Sequence changes in a nanobody designed against a Streptomyces translational repressor

The target was the cytotoxic translational repressor of a toxin-antitoxin stability system from Streptomyces.

Target sequence: MTYELIVPPSIQRQIAGFPVGDQAELIAFFDRLPDECEQITEPRGLEVPDSPVRMRIKGLSRLVVTVLLNDTTITVTVIEITEPHGD

Starting nanobody, numbered sequentially along its chain: EVQLVESGGGLVQPGGSLRLSCAASGFTFSDRAMHWVRQAPGKGLEWIGRISSRGYTTYAPSLKSLVTISRDNSKNTLYLQMNSLRAEDTATYYCVRGLFIRTGFLGAHWGQGTTVTVSS

This is the structural model for those sequences.
């Protein structure tokens, strides 16, 4: 099953503000989301059985990406990119 | 420098088949999803499909039964097999590296295109 990748305009603007290495890592990860989103992400919290909406997370070298899988629309949306702090 | 060079276009009769190639250089081809897009004379761009770095394919619904995208990572080459060609398949065909989203491509690099003409 292949999901449609959605990158909202606010996320696109956020990506442009990261260092080039972070941008490259994000792009390589996003390339895999349509076909492999379930395999390359982990649940962010408890998933409701049979819910079509699932929140997933992936830690990269410096960034953490949160995506929303919608099994009704067959979409994967990038909803958050964060820089975890050491605290 | 990223370079994408399409080849294999030409004149073909209706009902015929054709395989297009795209030679890639200037990046790690095996790490990137690749796309085929076409543009018929006087028309807009039409996305044909994609193949992931790991070989997963997705096609435009209207073309799903007519085309096959494949890749050979050892040769840095992307392929488009087209079957049962019709006059409406006449177009310039492009290979594209980029993230395909609803508004188009993010960070796209395009080849120069190869022209396919379907005519009796």
């Amino acid at each position: 099953m292949t999901y449609e990748l959605i990158v909202p305009p606010s996320i696109q603007r956020q990506i442009a503000g990261f260092p080039v290495g972070d941008q490259a890592e994000l792009i390589a990860f996003f390339d895999r989301l349509p076909d492999e989103c379930e395999q390359i992400t982990e649940p962010r919290g408890l998933e409701v059985p049979d819910s079509p909406v699932r929140m997933r997370i992936k830690g990269l070298s410096r960034l953490v990406v949160t995506v929303l899988l919608n099994d009704t629309t067959i979409t994967v949306t990038v909803i958050e990119i964060t820089e975890p702090h050491g605290d | 420098e990223v370079q994408l060079v399409e080849s294999g276009g030409g004149l073909v009769q209706p009902g015929g088949s054709l395989r297009l190639s795209c030679a890639a250089s200037g990046f790690t081809f095996s790490d990137r999803a690749m796309h085929w897009v076409r543009q018929a004379p006087g028309k807009g761009l039409e996305w044909i499909g994609r193949i992931s770095s790991r070989g997963y394919t997705t096609y435009a619904p209207s073309l799903k039964s007519l085309v096959t995208i494949s890749r050979d990572n050892s040769k840095n080459t992307l392929y488009l097999q087209m079957n049962s060609l019709r006059a409406e398949d006449t177009a310039t065909y492009y290979c594209v590296r980029g993230l395909f989203i609803r508004t188009g491509f993010l960070g796209a690099h395009w080849g120069q295109g190869t022209t396919v003409t379907v005519s009796s």

All structures and binding outcomes described here were predicted by computation, and none came from an assay.

The first step made R102Y in CDR3 of the starting design, which served as the template. R102 lay against E4 on a target strand and formed a salt bridge with it. When the tyrosine went in, predicted affinity fell sharply. The variant could not be placed reliably on the target, probably because a neutral ring could not replace the charge pairing.

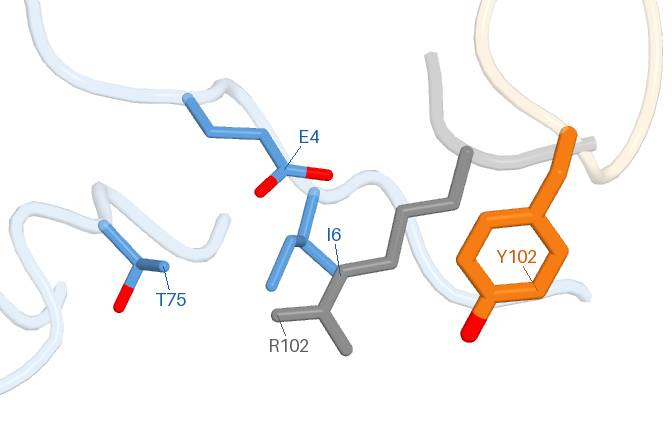
R102Y near target E4, I6 and T75, with the old side chain in gray, the new one in orange and target residues in blue. In every panel, a dashed line is a polar contact in that particular model; a bond that most other predictions lack is treated as absent in the text.

Step 2 paired R102Y, at the partner of target E4, with G107N, at a CDR3 glycine that made no consistent contact. The modeled interaction lost strength against the template. No dependable binding mode emerged. The loss was smaller than with R102Y alone, so G107N may have softened it, though no contact explained how.

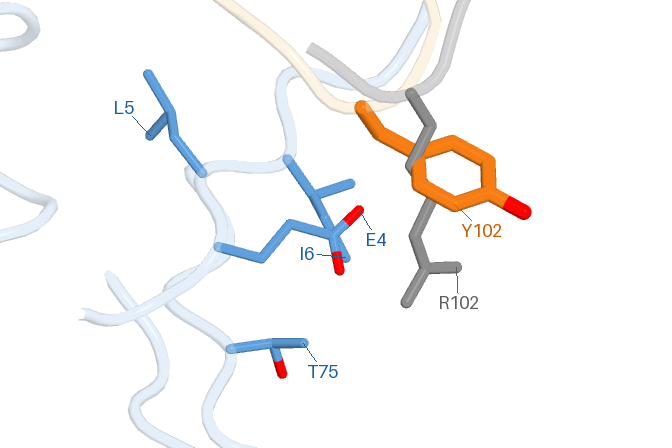
R102Y beside target E4, L5, I6 and T75.

Step 3 tried R50F in CDR2. R50 formed a salt bridge with target D35, rested on P34 and donated a hydrogen bond to the backbone of target D31. The binder bearing R50F was predicted to underperform the template by a wide margin. Its position was uncertain, plausibly because phenylalanine offered neither a charge nor a hydrogen bond donor.

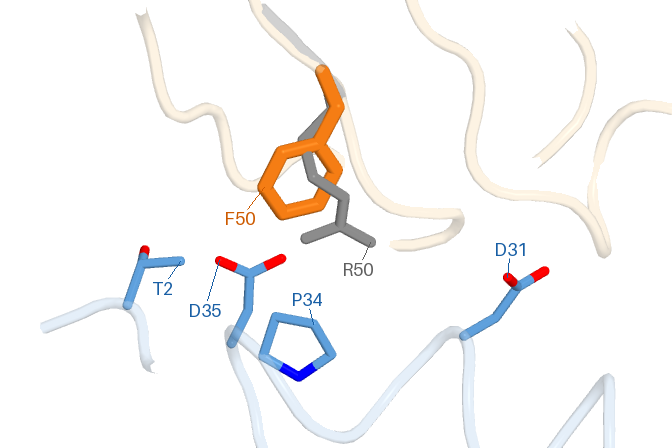
R50F overlaid on the template's pose, with target T2, D31, P34 and D35.

Step 4 combined D31R in CDR1 with R102F. The binder's D31 only grazed the target's own D31, while R102 paired with target E4. Modeling suggested that the binder lost much of its affinity. It found no clear pose. Removing the E4 salt bridge could have been enough, so the effect of D31R remained unknown.

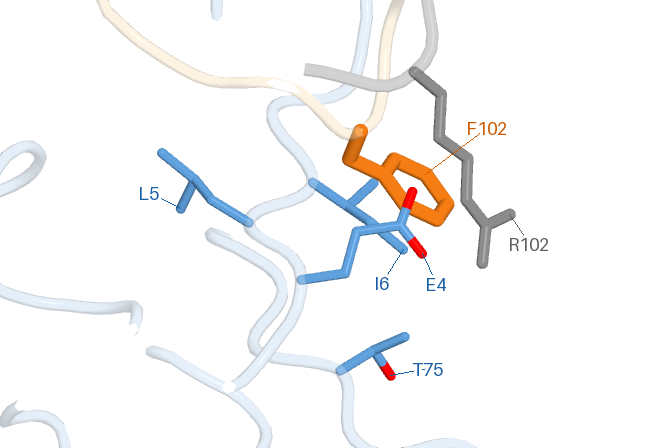
R102F superimposed on the template's pose, near target E4, L5, I6 and T75.

Step 5 introduced L106E in CDR3, where leucine leaned on Q12 of a target helix. This mutation greatly weakened the predicted interaction. The new contacts could not be assigned, but partly burying a charge where a nonpolar side chain had been was probably costly.

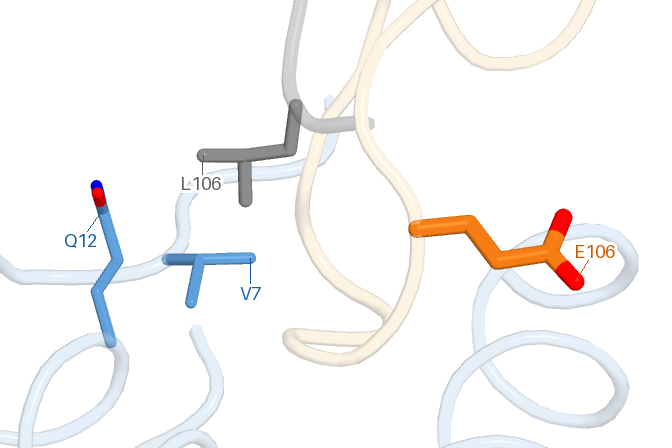
L106E laid onto the template's pose, beside target V7 and Q12.

Step 6 tested R102K, exchanging the arginine paired with target E4 for the other strongly basic residue. With lysine in place, predicted affinity fell. The pose was uncertain. Charge alone seemed insufficient, perhaps because arginine's flat guanidinium group reaches farther and can form paired hydrogen bonds with a carboxylate.

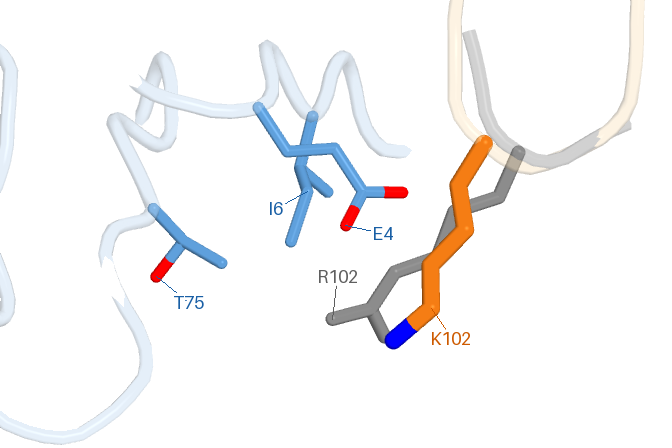
R102K with target E4, I6 and T75.

Step 7 made Y56E in CDR2, whose tyrosine lay against target D35. The variant's computed interaction was far weaker than the template's. No reliable complex emerged. The mutation removed a ring and put negative charge near the target's acidic D35 and E36, which likely repelled it.

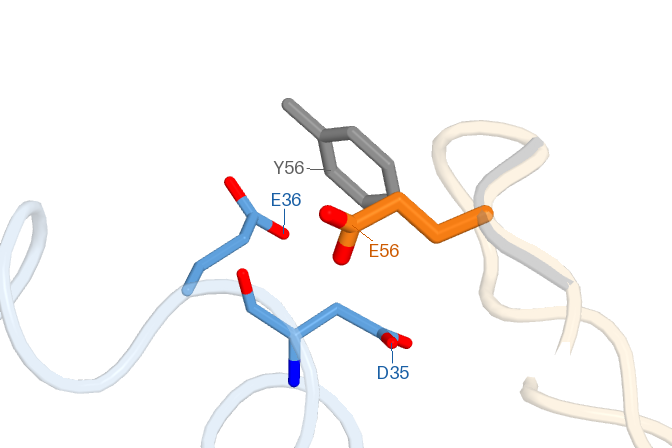
Y56E overlaid on the template's pose, next to target D35 and E36.

Step 8 made S52G in CDR2, where serine just brushed target D35. The binder bearing S52G outperformed the template in predicted binding. Glycine's contact with D35 was equally faint, and binder R50 lost its hydrogen bond to the backbone of target D31, so the contacts did not explain the gain. Extra room or backbone freedom may have helped the loop settle. S52G joined the template.

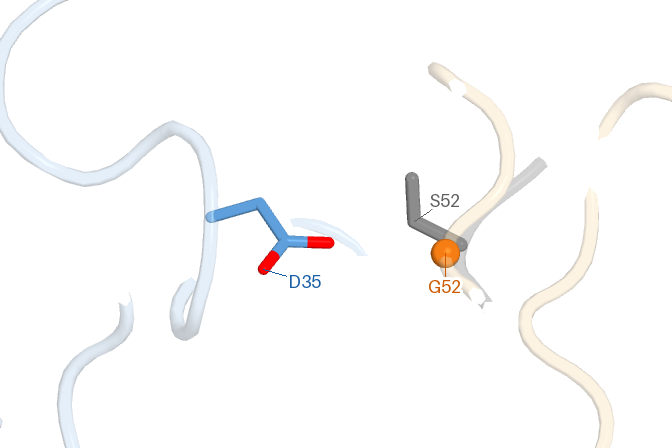
S52G beside target D35.

Step 9 tried L106Q. In the new template, L106 touched target V7 as well as Q12. Modeling suggested a large loss of affinity. The variant had no well-defined pose. Since glutamine is neutral, the earlier trouble with glutamate probably went beyond charge to the loss of nonpolar packing.

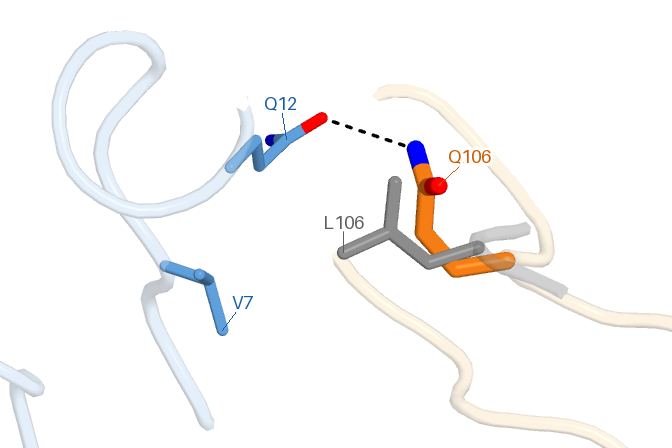
L106Q near target V7 and Q12.

Step 10 combined R32Y in CDR1 with L99H in CDR3. Binder R32 formed a salt bridge with target D31, and L99 nestled against target L5, I27, F30 and D31. Together the mutations severely weakened the predicted interaction. No trustworthy pose remained. Losing the charge pair and putting a polar ring on a hydrophobic patch were both plausible causes, and this step could not separate them.

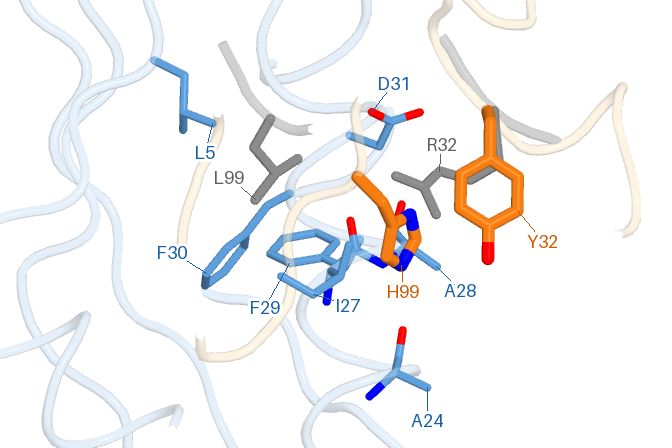
L99H and R32Y superimposed on the template's pose, with target residues including L5, I27, F30 and D31.

Step 11 made L106T at the leucine contacting target V7 and Q12. When threonine went in, predicted affinity dropped steeply. The binding mode was unresolved. Shorter and partly polar, threonine probably could not cover the surface that leucine had covered.

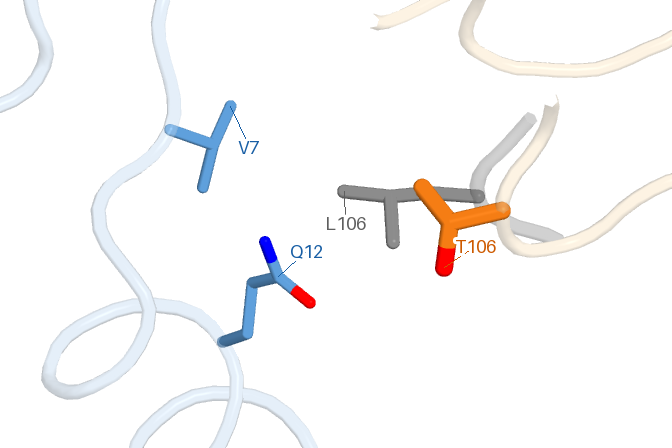
L106T laid onto the template's pose, with target V7 and Q12.

Step 12 tested R50K, at the arginine that still rested on target P34 and paired with D35. The modeled interaction lost a great deal of strength against the template. The variant could not be positioned with confidence. As at position 102, arginine's reach and hydrogen bonding geometry seemed to matter in addition to its charge.

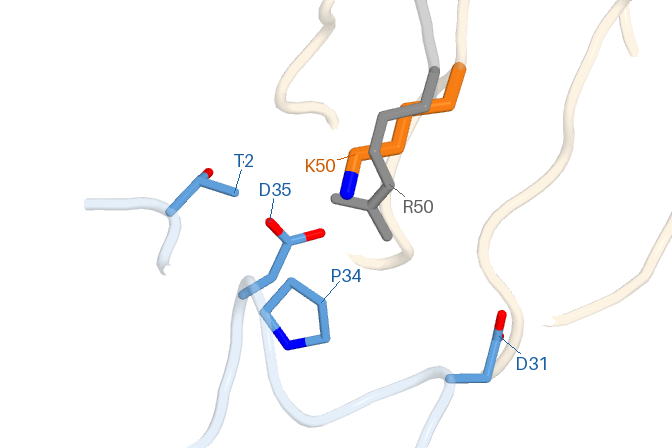
R50K among target T2, D31, P34 and D35.

Step 13 introduced L106N, again at the contact with target V7 and Q12. The binder bearing it was predicted to fall far short of the template. Its placement was unclear. Glutamate, glutamine, threonine and asparagine had now fared alike despite their different shapes, suggesting a need for a hydrophobic side chain here.

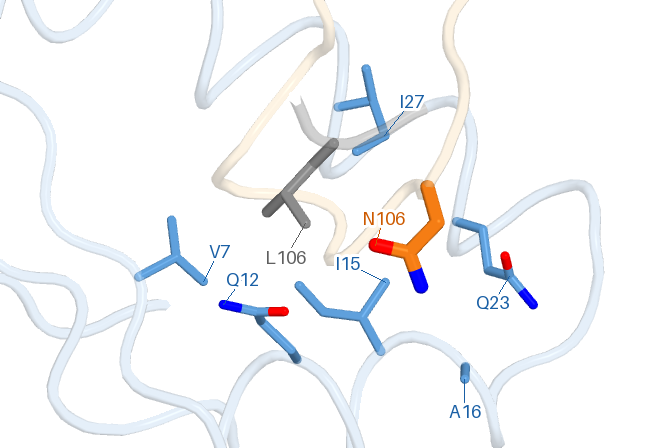
L106N overlaid on the template's pose, with target residues including V7, Q12, I15 and I27.

Step 14 made I101Y in CDR3, where isoleucine sat against L5 on the target strand. Modeling suggested that the binder lost affinity heavily. No convincing pose was found. The longer, hydroxyl-bearing ring may have fitted poorly in a space suited to a compact aliphatic group.

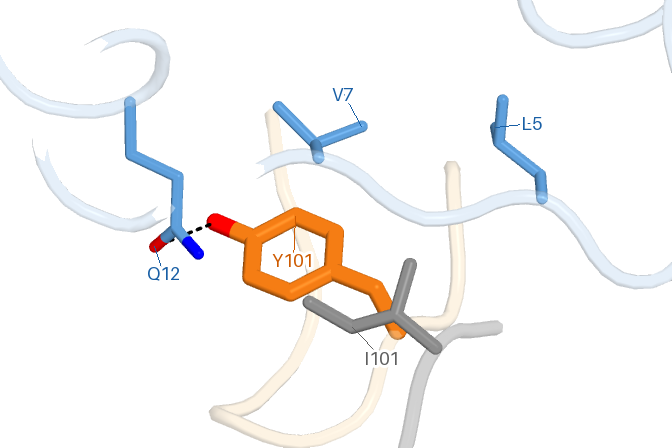
I101Y near target L5, V7 and Q12.

Step 15 combined R54K and Y56F in CDR2. R54 formed a salt bridge with target E36 but also lay near the target's positive R32, while Y56 rested on target D35. The pair strengthened the predicted interaction. K54 still touched E36, with neither the salt bridge nor the close approach to target R32, and F56 kept the D35 contact. Relief of repulsion may have helped, and the tyrosine hydroxyl seemed dispensable, but neither mutation was tested alone. Both joined the template.

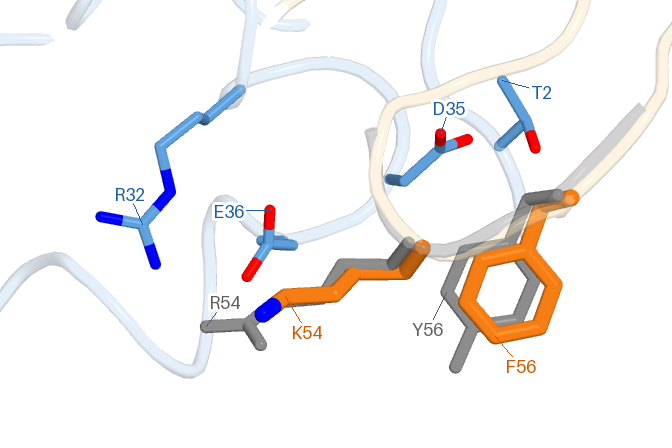
R54K and Y56F with target T2, R32, D35 and E36.

Step 16 tried F100V in CDR3, at a phenylalanine that only skimmed target L5. With valine there, predicted affinity fell sharply. V100 made no persistent contact, and its neighbor I101 lost its packing against L5. The ring may therefore have supported the loop's shape, a role that its own target contacts would not reveal.

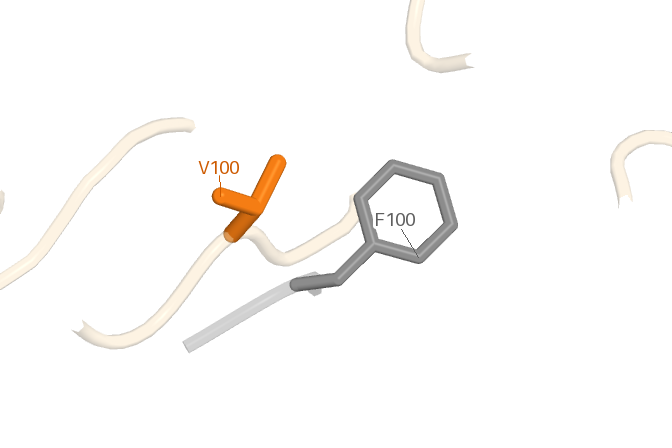
F100V, with no target residue close enough to be drawn.

Step 17 made L99V, at the leucine touching target L5, I27, F30 and D31. The computed interaction gained strength over the template. V99 gave up L5 but kept the other contacts, and binder L106 now reached target F30. The smaller, still nonpolar side chain may have let CDR3 fit more closely against the helix. L99V was carried forward.

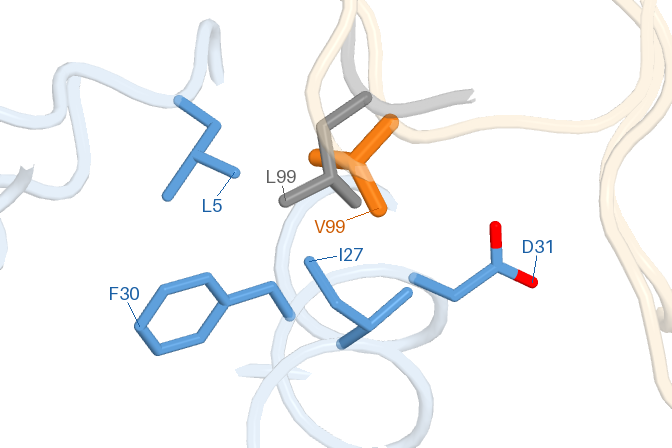
L99V against target L5, I27, F30 and D31.

Step 18 put R102Y into this updated template, where R102 still formed its salt bridge with target E4. The variant underperformed the template in predicted binding. This time a pose could be read: Y102 scarcely reached E4, the salt bridge was gone, and binder I101 no longer rested on target L5. The arginine thus appeared to help hold the adjoining stretch of CDR3 on the strand.

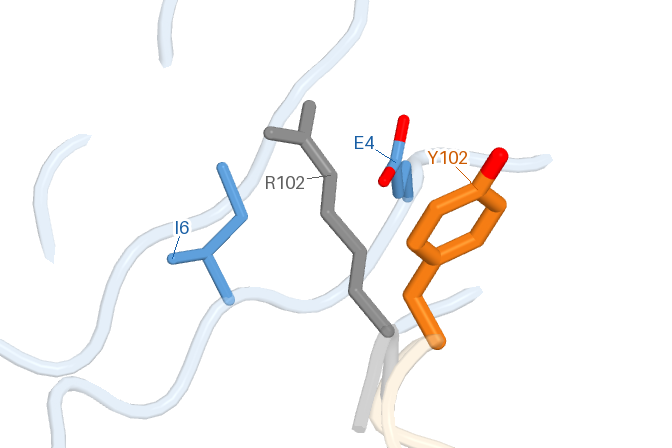
R102Y beside target E4 and I6.

Step 19 tested G52K, at the glycine in faint contact with target D35. Modeling suggested that the binder lost much of its affinity. No reliable pose emerged. Although lysine could in principle pair with D35, its bulk or the loss of glycine's flexibility probably outweighed any attraction, consistent with the preference for glycine over serine.

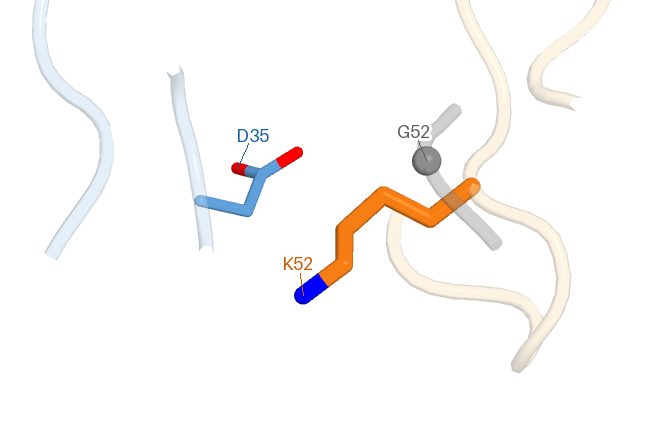
G52K next to target D35.

The best design overall carried S52G, R54K, Y56F and L99V. It was predicted to bind far better than the starting nanobody, and its interface was modeled with confidence.

Its sequence: EVQLVESGGGLVQPGGSLRLSCAASGFTFSDRAMHWVRQAPGKGLEWIGRIGSKGFTTYAPSLKSLVTISRDNSKNTLYLQMNSLRAEDTATYYCVRGVFIRTGFLGAHWGQGTTVTVSS

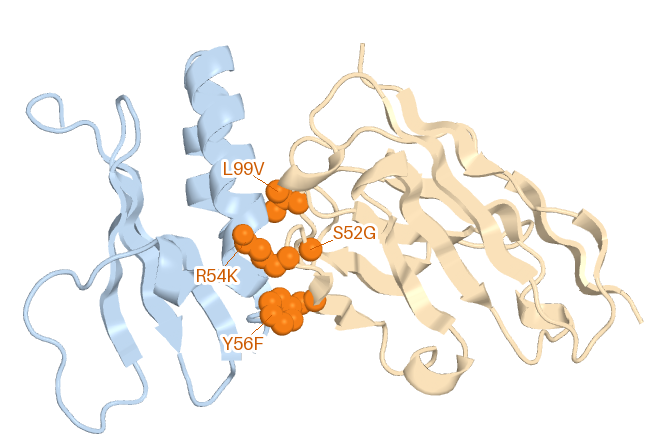
The whole final complex, with the target in pale blue, the binder in pale orange and the side chains that differ from the start as orange spheres.

For this target, the predictions favored a binder that met acidic residues with arginines. Binder R32, R50 and R102 formed salt bridges with target D31, D35 and E4, respectively, and lysine was an inadequate substitute at 50 and 102. Binder A33 added a backbone hydrogen bond to target D31. Near target D35 and E36, the preferred CDR2 had glycine at 52, along with the combination of lysine at 54 and phenylalanine at 56.

The predictions also favored aliphatic side chains in CDR3: V99 on target I27, F30 and D31, I101 on target L5 and V7, and L106 on target V7, Q12 and F30. F100 was worth keeping despite its minimal direct contact. They disfavored aromatic replacements for the arginines at 50 and 102, polar or acidic residues at 106, glutamate at 56, tyrosine at 101 and a long side chain such as lysine at 52.